The target was a jacalin-type lectin domain-containing protein from Poaceae.

Target sequence: MQSSVVKLGTWGGNGGVNHDITVAPQRLESITIRWGKIIDSISFTYRDRDKQLHTAGPWGGTGGEKDEPDKIILGPSEYITEVAWSVGPFKHKEVESCITSLKFVTNQATYGPFGYGVDSTHYSLPVLNNGSVVGMFARAGDYLDAIGFYVRPF

Starting binder sequence: DEDYEVFDMAAATSIKEAKKIYKILMAVTGQISAEDLSTLSPSVRKLFLKVMKEEAKKRAKKQ

In silico complex, binder last:
Amino acid sequence: MQSSVVKLGTWGGNGGVNHDITVAPQRLESITIRWGKIIDSISFTYRDRDKQLHTAGPWGGTGGEKDEPDKIILGPSEYITEVAWSVGPFKHKEVESCITSLKFVTNQATYGPFGYGVDSTHYSLPVLNNGSVVGMFARAGDYLDAIGFYVRPF
Amino acid sequence: DEDYEVFDMAAATSIKEAKKIYKILMAVTGQISAEDLSTLSPSVRKLFLKVMKEEAKKRAKKQ
Repeated sequence: MQSSVVKLGTWGGNGGVNHDITVAPQRLESITIRWGKIIDSISFTYRDRDKQLHTAGPWGGTGGEKDEPDKIILGPSEYITEVAWSVGPFKHKEVESCITSLKFVTNQATYGPFGYGVDSTHYSLPVLNNGSVVGMFARAGDYLDAIGFYVRPF
Repeated sequence: DEDYEVFDMAAATSIKEAKKIYKILMAVTGQISAEDLSTLSPSVRKLFLKVMKEEAKKRAKKQ
């Protein structure tokens, strides 16, 4: 009934430090994002195998073009069917690569894109056959440098 | 229940582990993409390429 989970990633730059979760995720419940021209930070909540709620992050800095972060709350029948992101420069960091945009598509809605994705390469991860993205891990410092995903089959 | 685990694609060290990861990714994403392979060291990438070739041969024989 419960399924094994695979970590994929990271994609992005080599700046910042590694951030990960310590308890195996089974269901993603919410995502909180601060962003401007690039992604400044990400946080999320998830349930483990015993349905206990955990919070990860925020990973990254406190910048962003809005005072309030954007929050995605996934409903009981809502799950991610695609994640898209872009990797490119942040102009005052010359040659560094970081996460310049992020978008989450569910069976019910599209959230984002967050960030501008300027001068960036675009990537996506499809989620098929009622599989799920159930968590994330990252490199981050003052902003989101790289991102990875935990995926679970049905 | 102790049957489920967390696997790290980038940290795989054996064919057995890579086969398990391969089967999960086929179920969830339908592929091991160029983007997935780009996150791997050369040695880990070769490991998954070997598994992908072996699994493709098995599917061809079943037809």

All structures and binding outcomes described here were predicted by a model, not measured.

## Candidate 1

Asp8Phe and Met9Pro greatly reduced predicted binding, and the binder could not be placed reliably. Its Asp8 had rested against target Lys7, while Met9 had formed a backbone hydrogen bond with that lysine and touched target Leu8. Proline lacks an amide hydrogen and may have disrupted the pairing. The starting design remained the parent sequence.

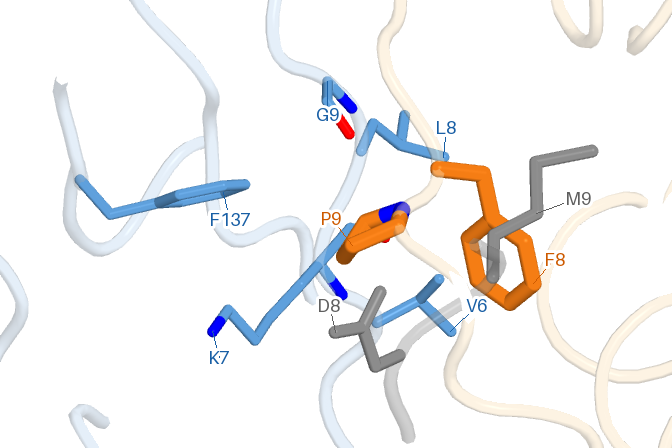
Met9Pro and Asp8Phe overlaid on the parent pose near target Lys7 and Leu8, with old side chains gray, new ones orange and target residues blue. Only one of the repeated predictions is pictured each time, with dashes for its possible hydrogen bonds; only those that persist from model to model count as bonds in the text.

## Candidate 2

With Phe7Leu and Met26Tyr, the modelled interaction got weaker. Binder Leu7 kept the backbone bonds to target Val5 and Lys7 but leaned on target Val6 instead of Ser4, and binder Glu5 lost its bond to that serine. Position 26 had no consistent contact in either form, making the lost aromatic ring the likelier cause.

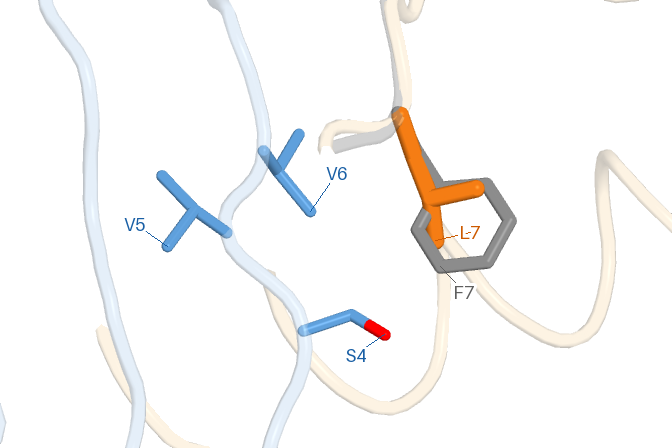
Phe7Leu beside target Ser4, Val5 and Val6.

## Candidate 3

Leu25Phe and Val28Asn, in the binder's first helix, sharply reduced predicted binding and left no dependable pose. Leu25 had lain against target Val6 and Leu8, and Val28 against target Val151, Arg152 and Pro153. Either extra bulk or added polarity could have spoiled these largely hydrophobic contacts.

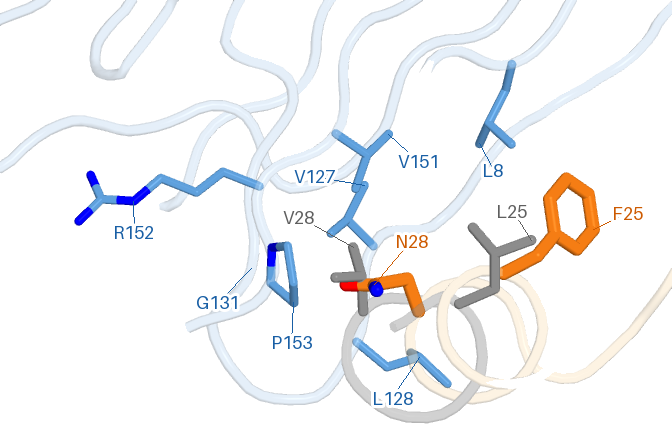
Val28Asn and Leu25Phe with target Leu8, Val151 and Pro153.

## Candidate 4

Met9Gln and Ile24Gln made the modelled interaction much weaker, with no trustworthy placement. Binder Met9 had covered target Leu8, and Ile24 had met target Val6 and Pro153. Polar amides probably suited these nonpolar partners poorly.

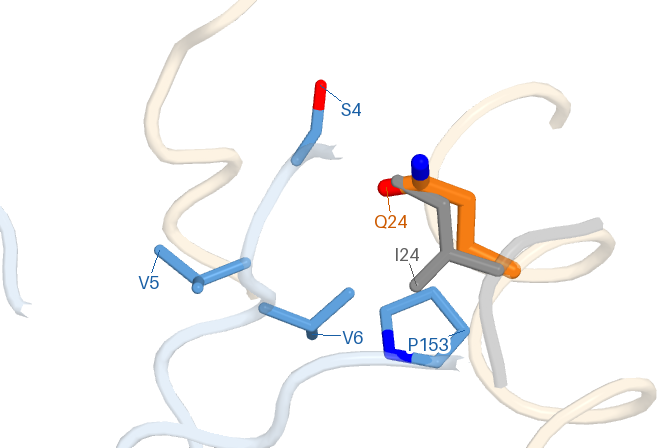
Ile24Gln near target Val6 and Pro153.

## Candidate 5

Phe7Tyr, Met9Ile and Thr29Met improved predicted binding, and all three entered the parent sequence. Binder Tyr7 and Ile9 preserved their predecessors' contacts. Met29 still touched target Leu125 but exchanged Pro126 for Val127. The binder's first helix also gained backbone bonds to target Asn129 and Asn130 while losing one to Leu128. A longer nonpolar side chain at 29 may have seated the helix better, though no edit was tested alone.

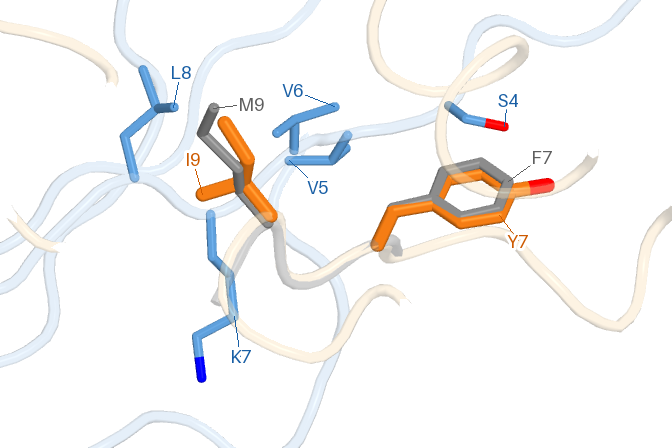
Phe7Tyr and Met9Ile along target Ser4 to Leu8.

## Candidate 6

After Val6Ile and Tyr7Gln, predicted binding fell steeply and the pose became uncertain. Binder Val6 had fitted among target Lys7, Ala24 and Tyr150, while Tyr7 had lain against target Ser4. Crowding at 6 or removal of the ring at 7 could have unsettled the binder's strand.

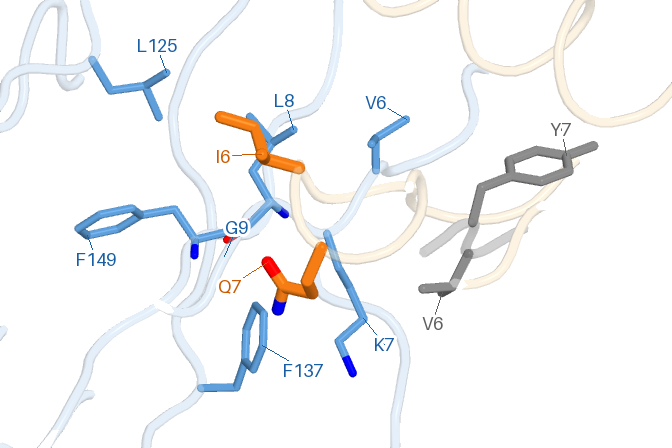
Val6Ile and Tyr7Gln overlaid on the parent pose, with target Val6, Lys7 and Leu8.

## Candidate 7

Glu5Asn, Tyr7Pro and Leu25Arg gave a far weaker modelled interaction and no reliable complex. Binder positions 5 and 7 had paired with the target backbone, which proline at 7 could not fully do. Arginine also put a charge where binder Leu25 had met target Val6 and Leu8. Either change might have sufficed.

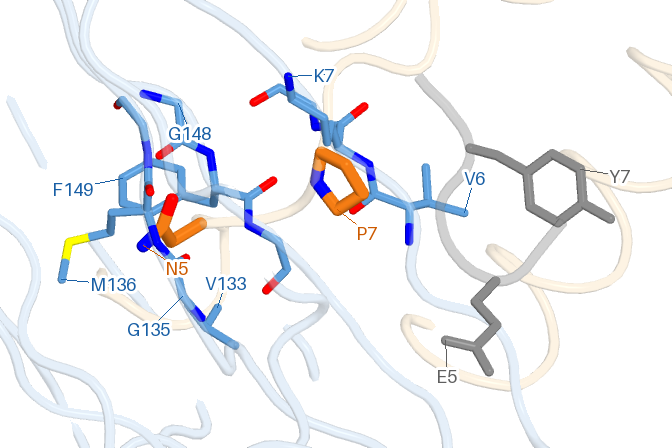
Glu5Asn and Tyr7Pro overlaid on the parent pose, with target Val6, Lys7, Leu8 and Tyr150.

## Candidate 8

Glu35Gln and Asp36Ile, in the binder's second helix, strengthened the modelled interaction and were carried forward. Asp36 had only grazed the target, whereas Ile36 settled against target Leu8 and Trp11, plausibly a better match for these hydrophobic residues. Gln35 kept the contacts with target Tyr123 and Ser124 and added a backbone bond to Trp11. Farther away, binder Asp8 gained a salt bridge with target Lys7, and the first helix's backbone bonding shifted back to target Leu128.

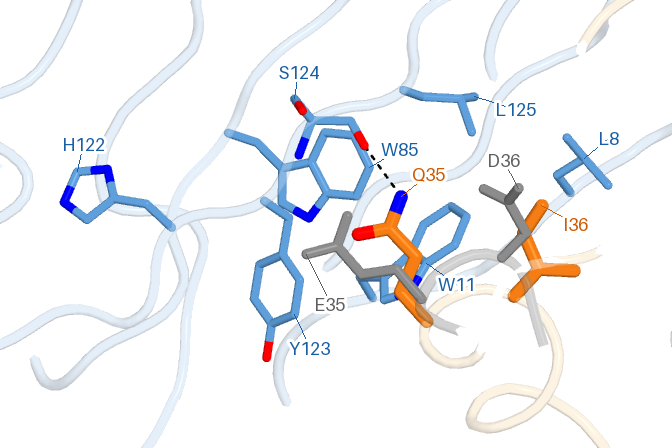
Glu35Gln and Asp36Ile with target Leu8, Trp11, Tyr123 and Ser124.

## Candidate 9

Glu2Asp, Asp8Arg and Ser38Asp reduced predicted binding substantially. Binder Arg8 still touched target Lys7, but two positive charges replaced the salt bridge. Positions 2 and 38 lost only marginal contacts with target Arg49 and Trp11, respectively, so repulsion at 8 seemed the likeliest explanation.

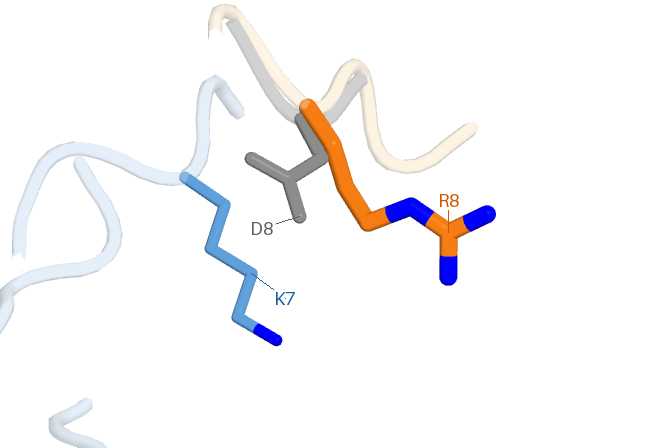
Asp8Arg beside target Lys7.

## Candidate 10

With Glu5Arg, Met29Val and Ile36Phe, the modelled interaction became much weaker. Binder Met29 had reached target Leu8, Leu125 and Val151, but the shorter valine only skimmed the surface, probably leaving that patch underfilled. Arg5 and Phe36 retained their positions' contacts, although neighbouring binder Gln35 lost its hydrogen bonds to target Trp11 and Ser124.

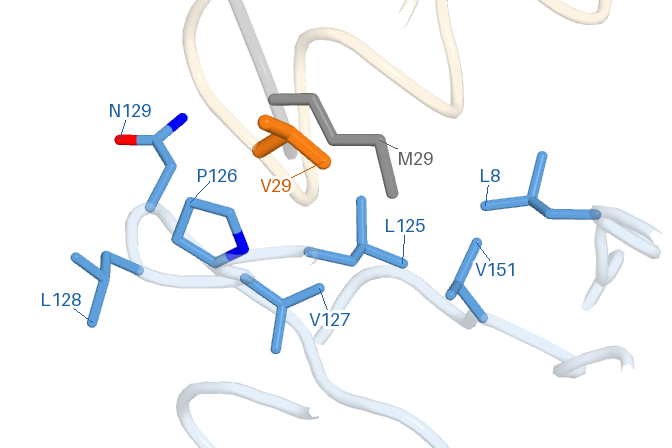
Met29Val among target Leu8, Leu125, Val127 and Val151.

## Candidate 11

Asp3Tyr, Asp8Thr and Gln35Met lowered predicted binding. Binder Thr8 could not keep the salt bridge to target Lys7. Met35 touched target Trp11, Trp85 and Tyr123 but gave up the hydrogen bond to the Ser124 backbone, and binder Ile36 came away from Trp11. Position 3 stayed peripheral. The added aromatic contacts apparently did not offset the losses.

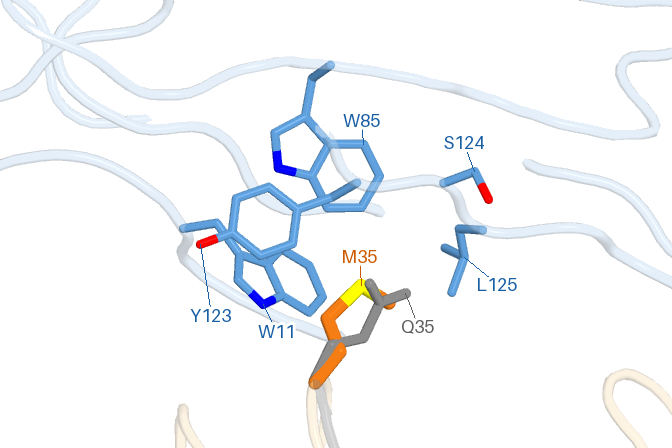
Gln35Met with target Trp11, Trp85, Tyr123 and Ser124.

## Candidate 12

The edits Tyr7Lys, Ile9Val and Gln35Lys weakened the modelled interaction. All three positions kept their contacts, and Lys35 even reached target Trp85 and Leu125, so the local contacts did not explain the result. Elsewhere, binder Tyr4 drew away from target Ala24 and Gln26, and binder Ile21 from target Val6.

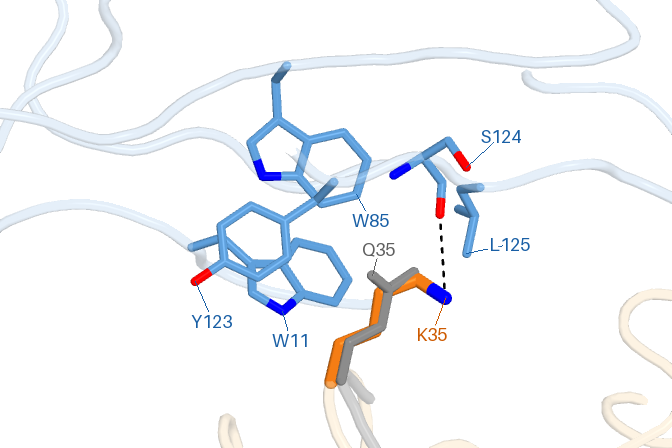
Gln35Lys with target Trp85, Tyr123, Ser124 and Leu125.

## Candidate 13

Asp1Arg and Ile36Val left predicted binding essentially unchanged, and the parent sequence was retained. Binder Val36 held on to target Trp11 but no longer reached Leu8. The salt bridges from binder position 1 to target Arg49 and from binder Asp8 to target Lys7 both disappeared. Either these contacts were dispensable, or new backbone bonds to target Asn129 compensated.

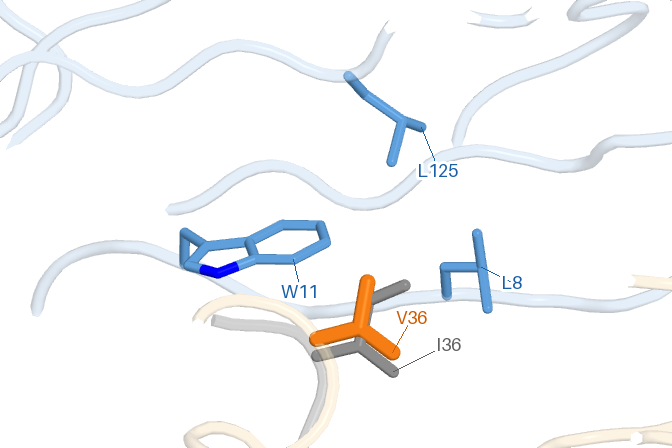
Ile36Val near target Leu8, Trp11 and Leu125.

## Candidate 14

Glu2Ala, Ile9Ala and Leu25His caused a large drop in predicted binding, leaving the pose unresolved. Binder Glu2 had hardly engaged the target, but Ile9 and Leu25 had both covered target Leu8. Shortening one and making the other polar probably undermined this hydrophobic cluster.

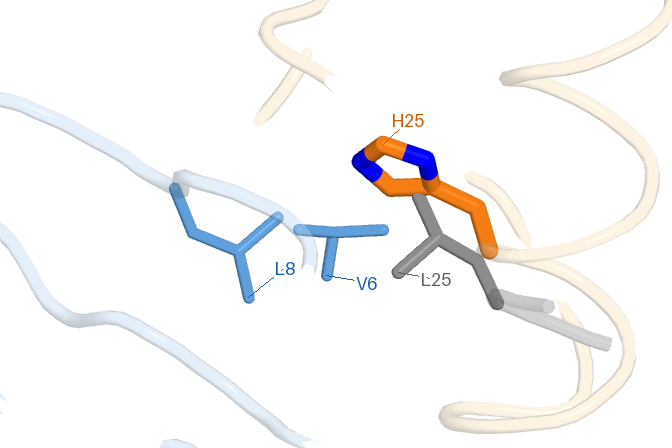
Leu25His beside target Val6 and Leu8.

## Candidate 15

Asp3His together with Asp8Gln produced a weaker modelled interaction. Binder His3 gained a backbone hydrogen bond to target Ser4, while Gln8 stayed against target Lys7 without the salt bridge. Removing two negative charges near target Lys7 and Arg49 may have outweighed the new bond.

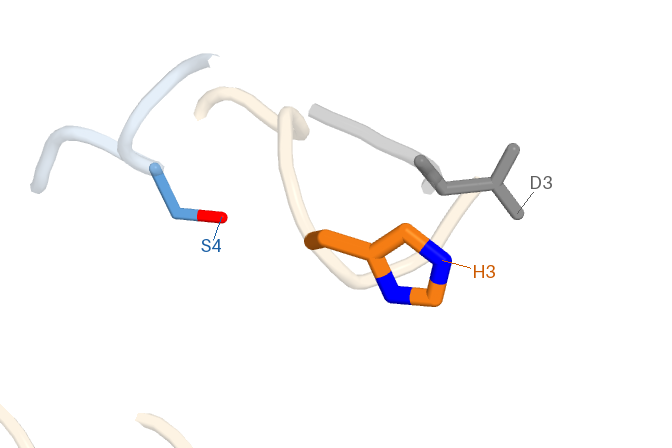
Asp3His near target Ser4, with the parent binder overlaid on the new pose.

## Candidate 16

Glu5Tyr and Val28Tyr greatly reduced predicted binding. Both positions kept their backbone bonds, and Tyr28 added contact with target Asn129. However, binder Val6, Ile21 and Ile24 lost touch with target Lys7, Val6 and Pro153, respectively. The large ring at 28 may have propped the helix away from the surface.

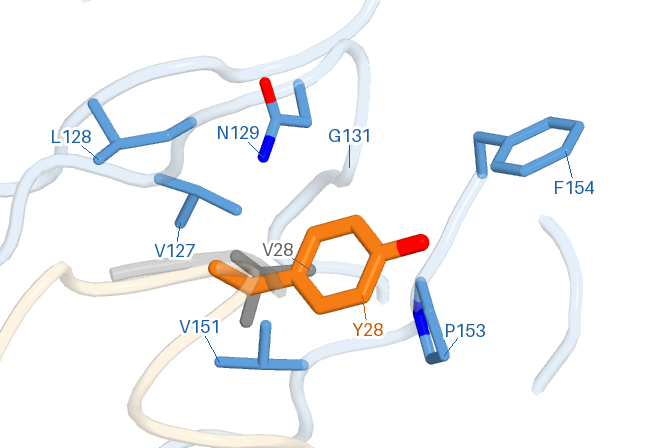
Val28Tyr with target Leu128, Asn129 and Pro153.

## Candidate 17

Following Asp3Leu and Ile9Glu, the modelled interaction was far weaker. Binder position 3 remained at the fringe. Glu9 preserved the backbone bond to target Lys7 but brought a carboxylate beside target Leu8, where shedding water would probably be costly. Binder Leu25 also parted from target Val6, and Ile36 from target Trp11.

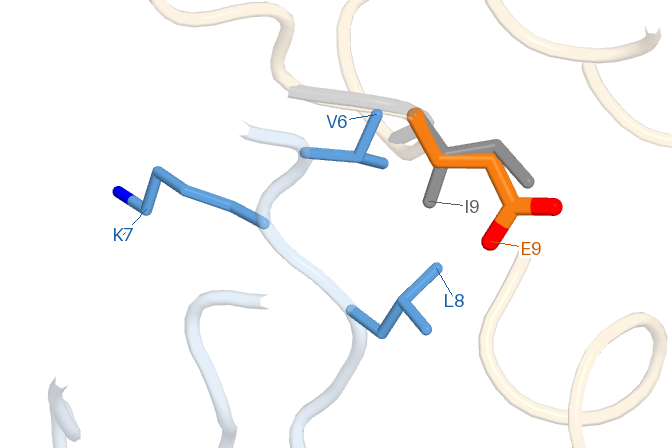
Ile9Glu beside target Val6, Lys7 and Leu8.

## Candidate 18

Tyr4His and Val28Ala improved predicted binding, and both joined the parent sequence. Binder Ala28 still touched target Pro153, and its backbone bonded to target Asn129 and Asn130 instead of Leu128, suggesting that a small residue fitted this loop better. His4 traded the tyrosine's broad contacts, including target Ala24 and Arg49, for a backbone bond to target Ser4. Binder Glu5 then met Ala24 and formed a salt bridge with Arg49. Either edit could have driven the gain.

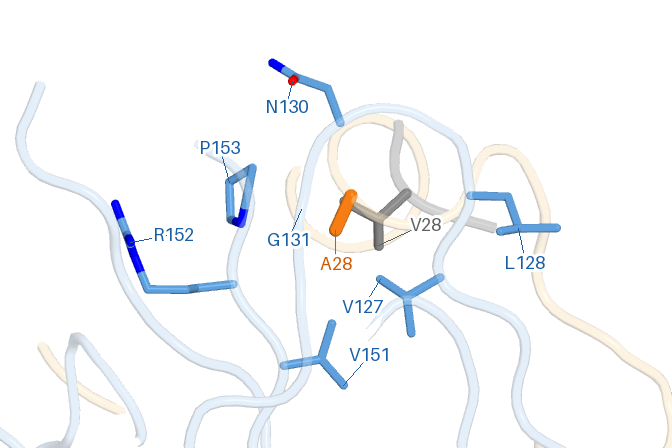
Val28Ala with target Leu128, Asn130 and Pro153.

## Candidate 19

Glu5Gln, Tyr7Asn and Gln35Tyr weakened the modelled interaction severely. Neutral binder Gln5 lost the salt bridge to target Arg49 and the contact with Ala24, while Asn7 shifted from target Ser4 to Val6, as leucine had. Tyr35 kept its hydrogen bonds and added contact with target Trp11 and Trp85, so the damage more plausibly arose at 5 or 7. The edits were not kept.

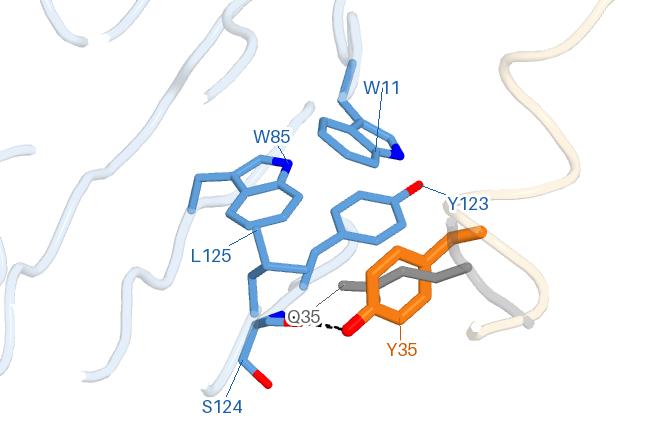
Gln35Tyr with target Trp11, Trp85, Tyr123 and Ser124.

## The best design

Candidate 18 was the best overall, with predicted binding greatly improved over the start. It carried Tyr4His, Phe7Tyr, Met9Ile, Val28Ala, Thr29Met, Glu35Gln and Asp36Ile, and its interface was modelled with confidence.

Final binder sequence: DEDHEVYDIAAATSIKEAKKIYKILMAAMGQISAQILSTLSPSVRKLFLKVMKEEAKKRAKKQ

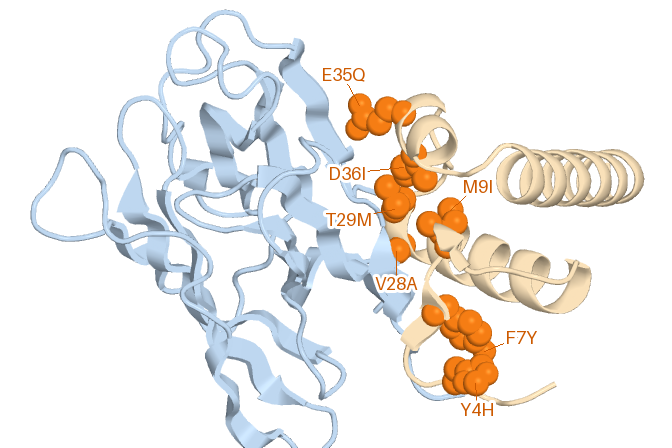
The final complex, with the target pale blue, the binder pale orange and side chains that differ from the start as orange spheres.

## What the predictions favored

The predictions favored a binder whose positions 5, 7 and 9 paired with the backbone of target Val5 and Lys7. Side-chain preferences were inferred, since edits always came in groups. They pointed to glutamate at 5 near target Arg49, valine at 6, an aromatic ring at 7, and isoleucine or methionine at 9 over target Leu8. Aspartate was preferred at 8, although its salt bridge to target Lys7 came and went.

In the binder's helices, the models favored aliphatic residues at 21, 24 and 25 over target Val6, a small residue at 28 beside target Pro153, and methionine at 29 reaching target Leu8, Leu125, Val127 and Val151. Glutamine suited 35, bonding to the backbone of target Ser124, and isoleucine or valine suited 36, against target Trp11.

The predictions argued against proline in the pairing segment, positive charge at 8, polar residues at 9, 24 or 25, bulk at 28 and a short side chain at 29. Extra contacts at 35 never improved predicted binding when the pairing segment was altered alongside them.